Target, a BEN domain-containing protein from Champsocephalus: MCNGQTITSLEASVSHLAAGEKDLLEVVKILALKVFSTDELRTHSLTGKKTCKVTPGDPRPALDQARFQQLEQQVRKKCGVSHSTFMGKVQNLQKAMRKKSASE

Starting design, a 94-residue minibinder: SKEIEKLAFNKQGIIFDKTTKKILDKYFDKKLGKVKKKKGLTKKEKKKIKDEAMDFLKDVIELSKDDKDLNKKFLKKMADDKIDDVVDDIKAAN

The site is mostly helical and rich in lysine. The target's K29, K89, K95, K99 and K100 lie among its nonpolar L25, L93 and A96 and its polar N92, and the binder faces them with helices 3 and 4 and the loop between. Every structure and binding effect here is computed, and however believable, none has been measured.

Each trial makes several replacements in the binder and is compared with the parent sequence, the best design so far.

Trial 1. How does the starting design respond to L63->W, D67->Y, D81->F and K82->Y?

Result: Predicted binding is weaker. W63 adds a hydrogen bond to the backbone of target L25, and Y82 rests against target K95. However, the salt bridges from D67 to target K100, D81 to target K99 and D85 to target K95 all disappear, which probably outweighs the new aromatic contacts.

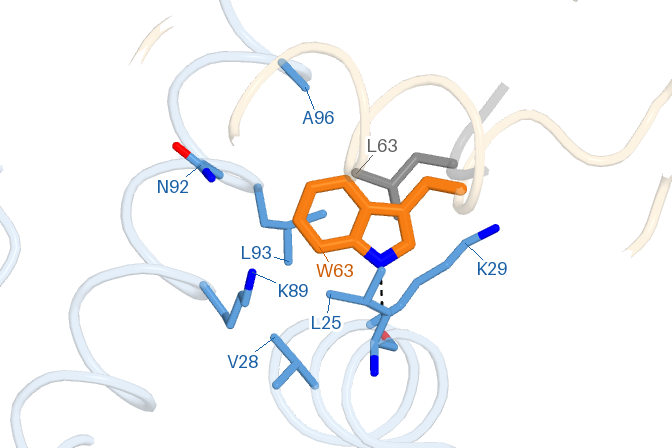
L63->W, with the old side chain gray, the new one orange, and target residues including L25, K29 and L93 blue. Dashes in these pictures mark polar contacts in a single prediction; only those that persist from model to model count as bonds in the text.

Trial 2. What follows from F56->Y, E62->R and M78->L?

Result: The variant comes out behind in the prediction. Y56 still lies against target N92 and K95, and L78 against target K99, while R62 gives up most of the contact E62 has with target L25. An added positive charge may suit this lysine-rich site poorly, but the contacts explain little.

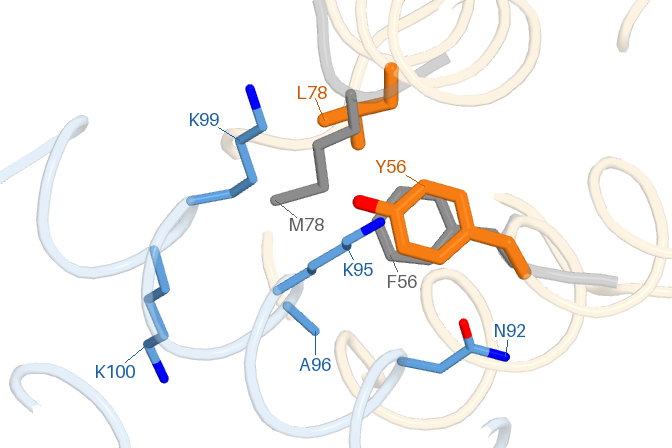
F56->Y and M78->L beside target N92, K95 and K99.

Trial 3. Do D55->E, D59->L, L63->N and K82->R help or hurt?

Result: Predicted binding is far weaker, and the binder has no reliable placement. In the parent sequence, D55 and D59 each pair with target K89 and hydrogen-bond to target N92, while L63 covers target L25, K29 and L93. Making 59 nonpolar and 63 polar plausibly mismatches both patches.

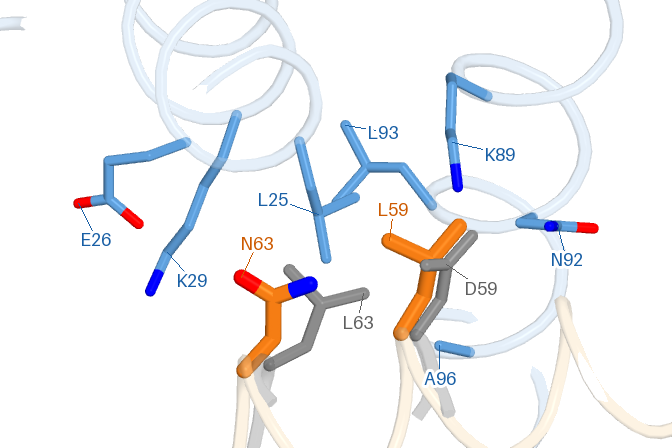
D59->L and L63->N laid onto the parent's pose, near target L25, K89, N92 and L93.

Trial 4. Where do D55->S, S64->F and K82->Y leave the design?

Result: It comes out ahead in the prediction, and all three replacements enter the parent sequence. On helix 3, F64 reaches target A96 and K100, where serine has no lasting contact. On helix 4, Y82 lies against target K95, removing a close pairing of positive charges. F56 also extends to target A96 and K99, and F74 meets target K100.

The price is the salt bridges from D55 to target K89, D81 to target K99 and D85 to target K95. Lysine has a long hydrocarbon stem beneath its charged tip, and covering those stems with rings may more than repay that loss.

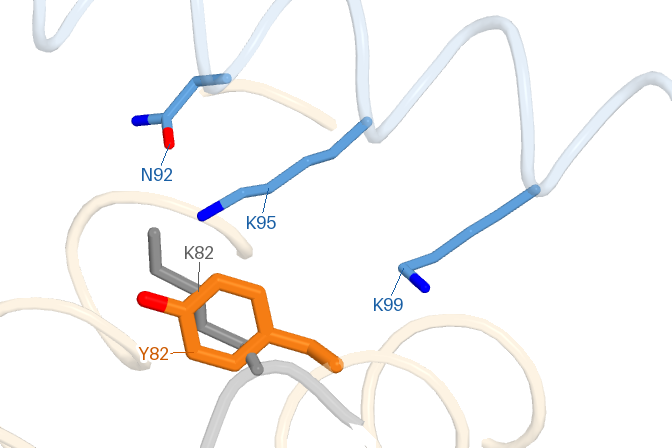
K82->Y with target N92, K95 and K99.

Trial 5. How do F56->N, D59->W and Y82->W compare with this parent sequence?

Result: They fall far behind in the prediction, with no dependable bound arrangement. Asparagine is unlikely to match the spread of F56 over target N92, K95, A96 and K99, and tryptophan cannot reproduce the salt bridge from D59 to target K89. The effect of the larger ring at 82 cannot be separated out.

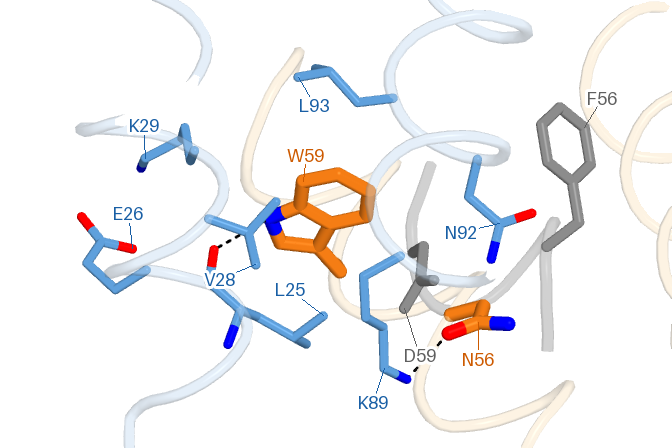
D59->W and F56->N with target L25, K89 and N92.

Trial 6. What happens with S55->D, F56->Q, V60->I and Y82->I?

Result: Predicted binding is much weaker. Q56 trades a broad ring contact for a hydrogen bond to target K95, I82 loses touch with that lysine, and the restored D55 finds no steady partner. I60 does settle against target A96, and D81 regains its bridge to target K99, but these gains apparently cannot cover the loss of two rings.

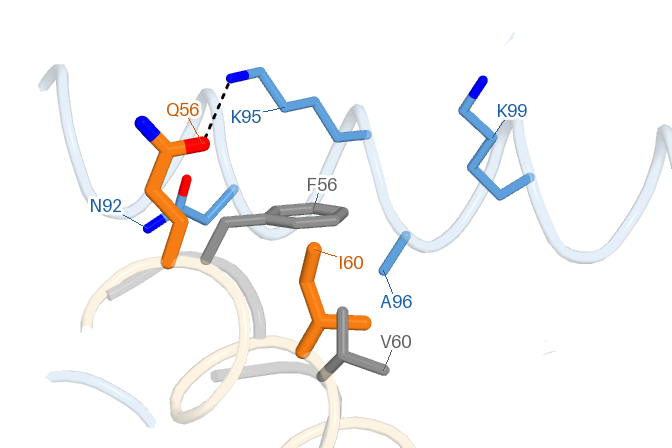
F56->Q and V60->I near target N92, K95, A96 and K99.

Trial 7. Which way do F64->H, D69->R and D88->Q move the design?

Result: It ends up behind in the prediction. The more polar H64 keeps target K100 but loses target A96, and Q88 drops the contact D88 makes with target K53. In the loop, R69 forms a salt bridge with target E104 yet sits close to target K100, so repulsion may offset the attraction.

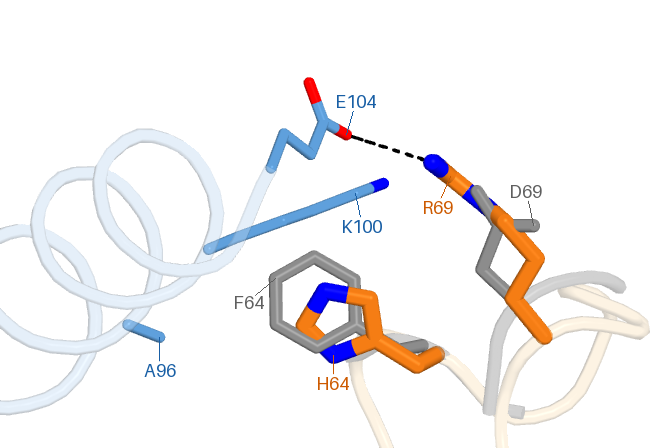
F64->H and D69->R with target A96, K100 and E104.

Trial 8. What is the effect of D59->I, E62->F, D67->W and D88->E?

Result: Predicted binding is far weaker, and no trustworthy complex emerges. The replacements at 59 and 67 remove the acids that pair with target K89 and K100. Added hydrophobic bulk seems a poor substitute for these charge pairs.

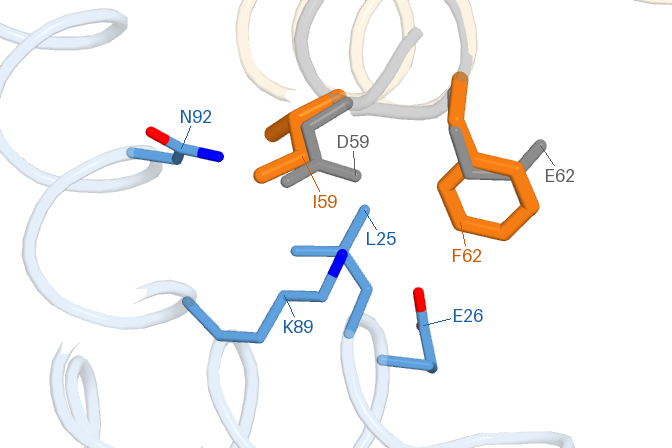
D59->I and E62->F laid onto the parent's pose, beside target L25, K89 and N92.

Trial 9. How does a variant with D59->Q, L63->M and F64->Q fare?

Result: It trails far behind in the prediction, and its position on the target is uncertain. Glutamine at 59 can hydrogen-bond but has no charge to offer target K89, while at 64 it removes the ring covering target A96 and K100. Either could matter, as could the more flexible M63.

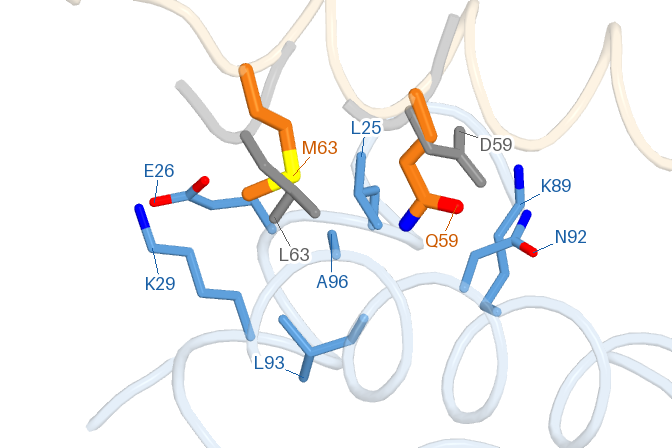
D59->Q and L63->M laid onto the parent's pose, with target L25, K29, K89 and N92.

Trial 10. What do D59->R, L63->V, D85->A and D89->L bring?

Result: They bring much weaker predicted binding, without a settled pose. In the parent's arrangement, R59 would face the like charge of target K89. A85 also cannot keep the salt bridge that D85 now makes with target K99, so poorer charge matching is a likely cause.

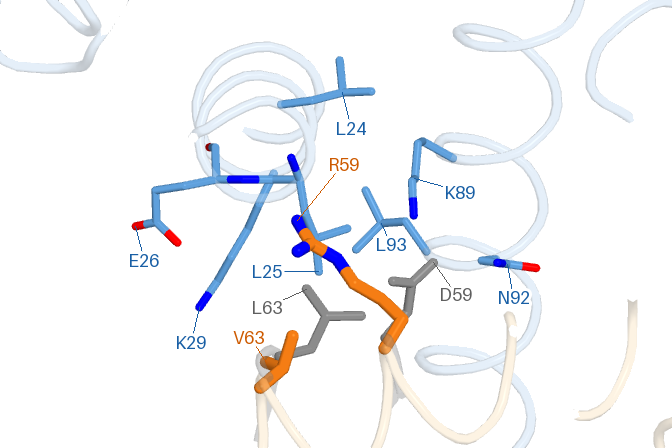
L63->V and D59->R laid onto the parent's pose, near target L25, K89 and L93.

Trial 11. How does the prediction treat D59->G, V60->A, L63->F and D88->F?

Result: The variant lands far behind in the prediction and cannot be placed with confidence. Glycine removes the side chain that links position 59 to target K89 and N92, and it tends to destabilize helices. Whether F63 could fit against target L25 and L93 remains unclear.

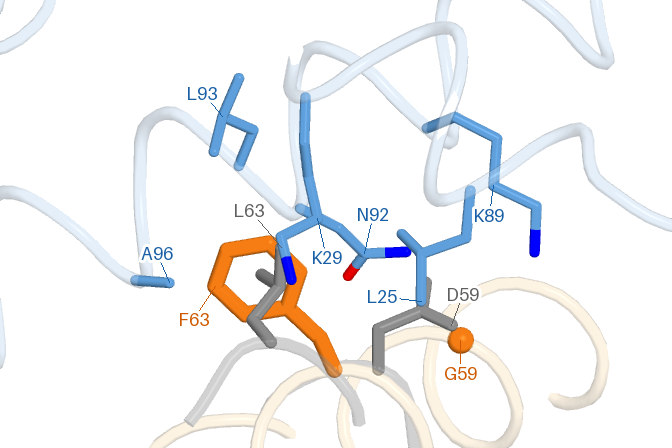
L63->F and D59->G with target L25, K89, N92 and L93.

Trial 12. Is the design stronger or weaker with D59->S, F74->L, M78->F and D81->E?

Result: Predicted binding is far weaker. S59 keeps the contact with target L25 and the hydrogen bond to target N92, but lacks the salt bridge to target K89. L74 leaves target K100 and only grazes target S103. F78 adds contact with target K100 and E81 pairs with target K99, to no avail. The missing charge at 59 is a leading suspect, though it is not tested alone.

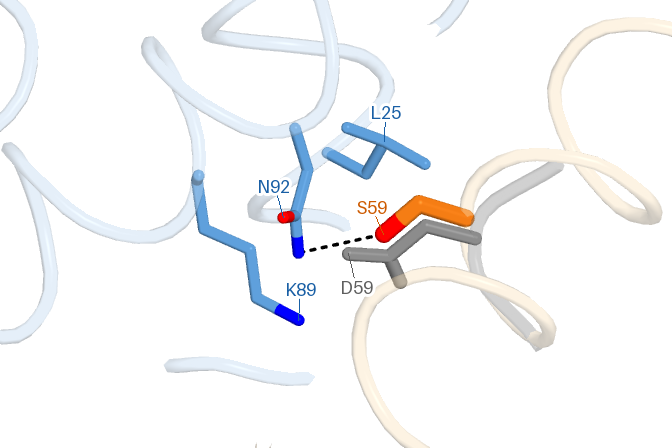
D59->S beside target L25, K89 and N92.

Trial 13. What comes of K46->V, S55->D, F64->S and Y82->K?

Result: This design is behind in the prediction. V46 makes no lasting target contact, so the interface change amounts to undoing trial 4. D55 regains target K89 and N92, but S64 reaches nothing, K82 again sits near target K95, and F56 retreats from target A96 and K99. This supports the idea that the aromatic contacts are worth more than the recovered polar ones.

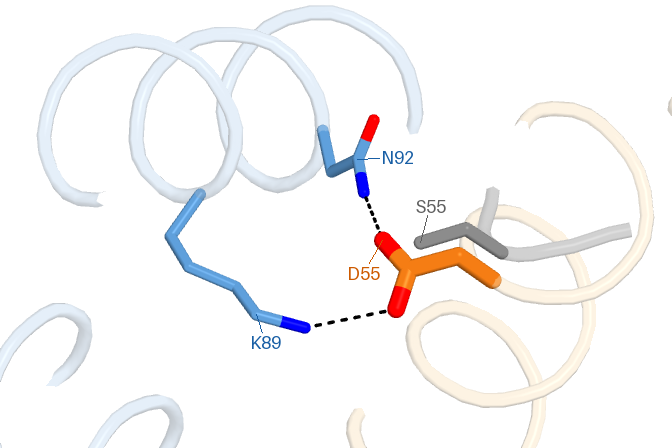
S55->D with target K89 and N92.

Trial 14. How do E62->V, D67->E and F74->W perform?

Result: Predicted binding becomes much weaker. V62 still touches target L25. E67 lies against target K100 but no longer forms a salt bridge with it, and W74 leaves that lysine to brush target S103. Two conservative-looking replacements thus loosen the hold on one lysine, suggesting that length and shape matter here.

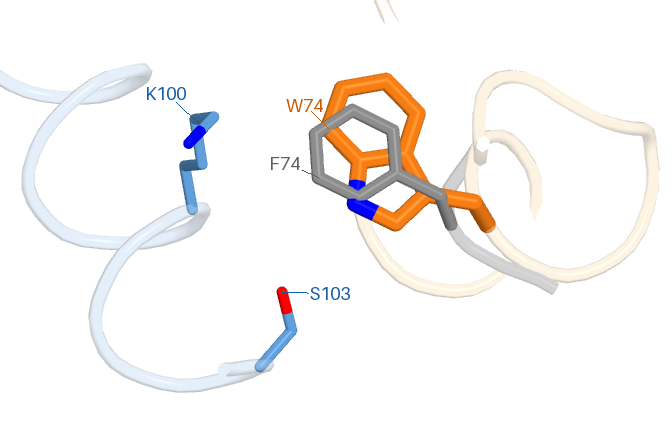
F74->W near target K100 and S103.

Trial 15. Where does a design with L63->I, F74->Y and D88->N stand?

Result: It stands behind the parent sequence in the prediction. I63 keeps target L25 and L93 but exchanges its packing against target K29 for a backbone hydrogen bond. Y74 moves from target K100 to S103, M78 shifts from target A96 to K100, and N88 loses target K53. These small rearrangements may add up.

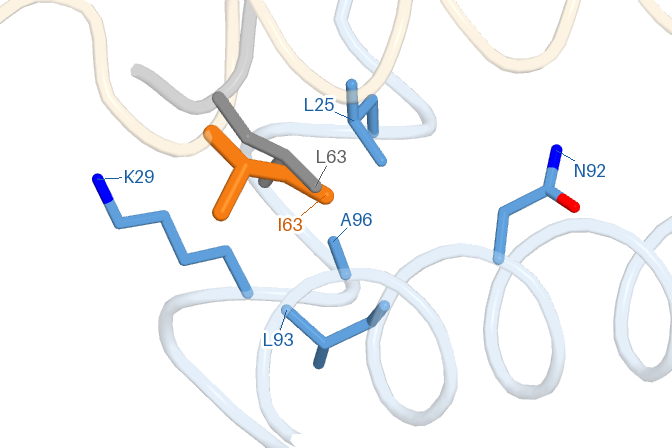
L63->I among target L25, K29, L93 and A96.

Trial 16. What changes with L63->I, F64->V, M78->D and D89->N?

Result: Predicted binding is far weaker, and the binder shifts on the target. V64 makes no steady contact, D78 keeps target K99 but loses target A96, and F56 lets go of both. Although I63 now reaches target A96, shrinking one nonpolar side chain and charging another probably breaks up the cluster around that alanine.

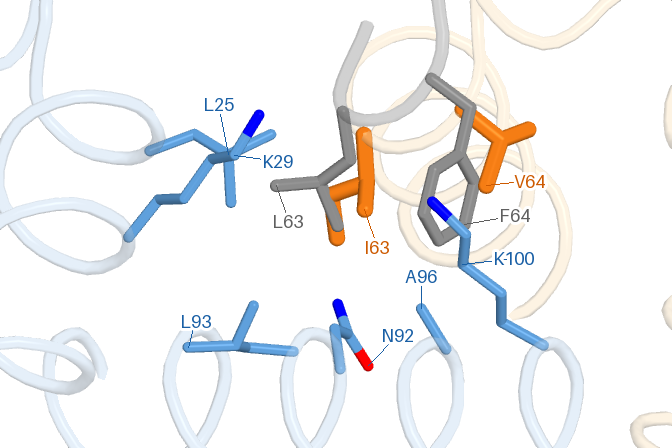
L63->I and F64->V with target L25, L93, A96 and K100.

Trial 17. What is the outcome of D69->S, F74->L, D81->E and D85->E?

Result: Predicted binding is stronger, and all four replacements pass into the parent sequence. S69 hydrogen-bonds to target K100, which D69 hardly reaches, and L74 preserves the packing against that lysine. E81 gains a salt bridge to target K99, perhaps through its longer reach, while E85 keeps one. K77 loses contact with target S103.

The new polar links are a plausible source of the gain. L74 and E81 also appear in trial 12, so the outcome evidently depends on what accompanies them.

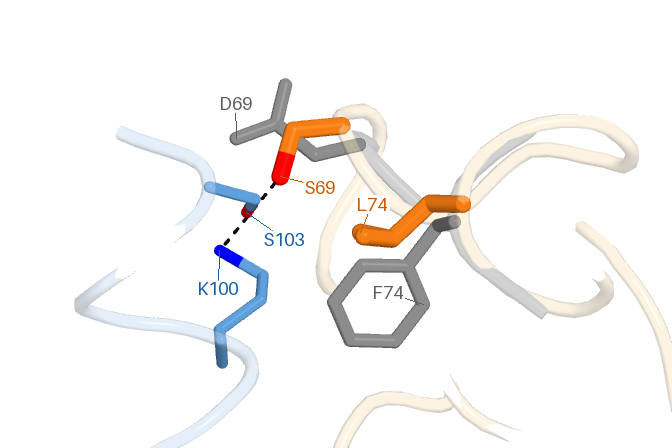
F74->L and D69->S beside target K100 and S103.

Trial 18. How does this parent sequence take F56->A, L74->I, D89->E and A93->L?

Result: The variant drops far behind in the prediction. A56 only skims target N92, vacating the surface that phenylalanine covers. I74 loses target K100, as does the hydrogen bond from S69, and the binder's E89 and L93 have no steady partners. The missing ring and the looser hold on target K100 probably both contribute.

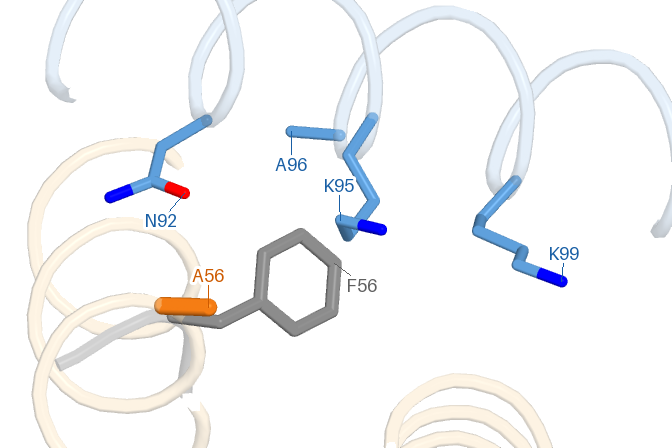
F56->A with target N92, K95, A96 and K99.

Trial 19. What do D59->P, M78->L and A93->L do?

Result: They leave predicted binding much weaker, with no credible placement of the binder. Proline removes the carboxylate that engages target K89 and N92. Lacking a backbone amide hydrogen, it may also distort helix 3.

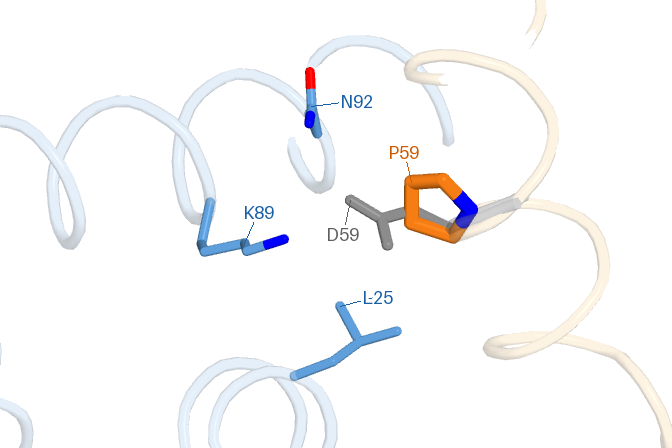
D59->P near target L25, K89 and N92.

The best design overall is that of trial 17: SKEIEKLAFNKQGIIFDKTTKKILDKYFDKKLGKVKKKKGLTKKEKKKIKDEAMSFLKDVIELFKDDKSLNKKLLKKMADEYIDEVVDDIKAAN

It carries D55->S, S64->F and K82->Y from trial 4, together with D69->S, F74->L, D81->E and D85->E. It comes out far ahead of the starting design in the prediction, and its interface is modelled with confidence.

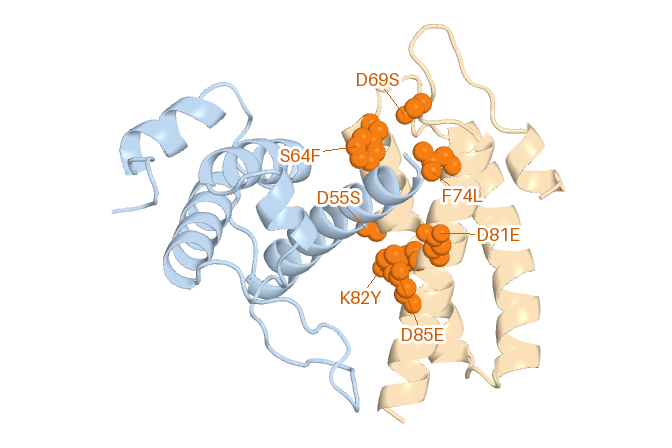
The whole final complex, with the target pale blue, the binder pale orange, and side chains that differ from the start as orange spheres.

The predictions favor a binder that meets this target's lysines in two ways, with nonpolar side chains along their stems and acidic or hydrogen-bonding groups at their tips. Because replacements always come in groups, each position's preference is an inference.

On helix 3, they favor aspartate at 59 for target K89 and N92, and every variant without it falls far behind. They also favor phenylalanine at 56 and 64, around target A96 and the neighboring lysines, and leucine at 63 against target L25, K29 and L93. Target K100 is best served by the binder's D67 and S69, with L74 alongside. On helix 4, the preferred set also includes methionine at 78 over target A96 and K99, glutamates at 81 and 85 for target K99, and tyrosine at 82 against target K95. The acid at 55 appears dispensable.

The predictions argue against placing positive charge beside the target's lysines, putting small or polar residues at 56 or 64, trading paired acids for hydrophobic bulk, and using side chains at 74 that slip away from target K100.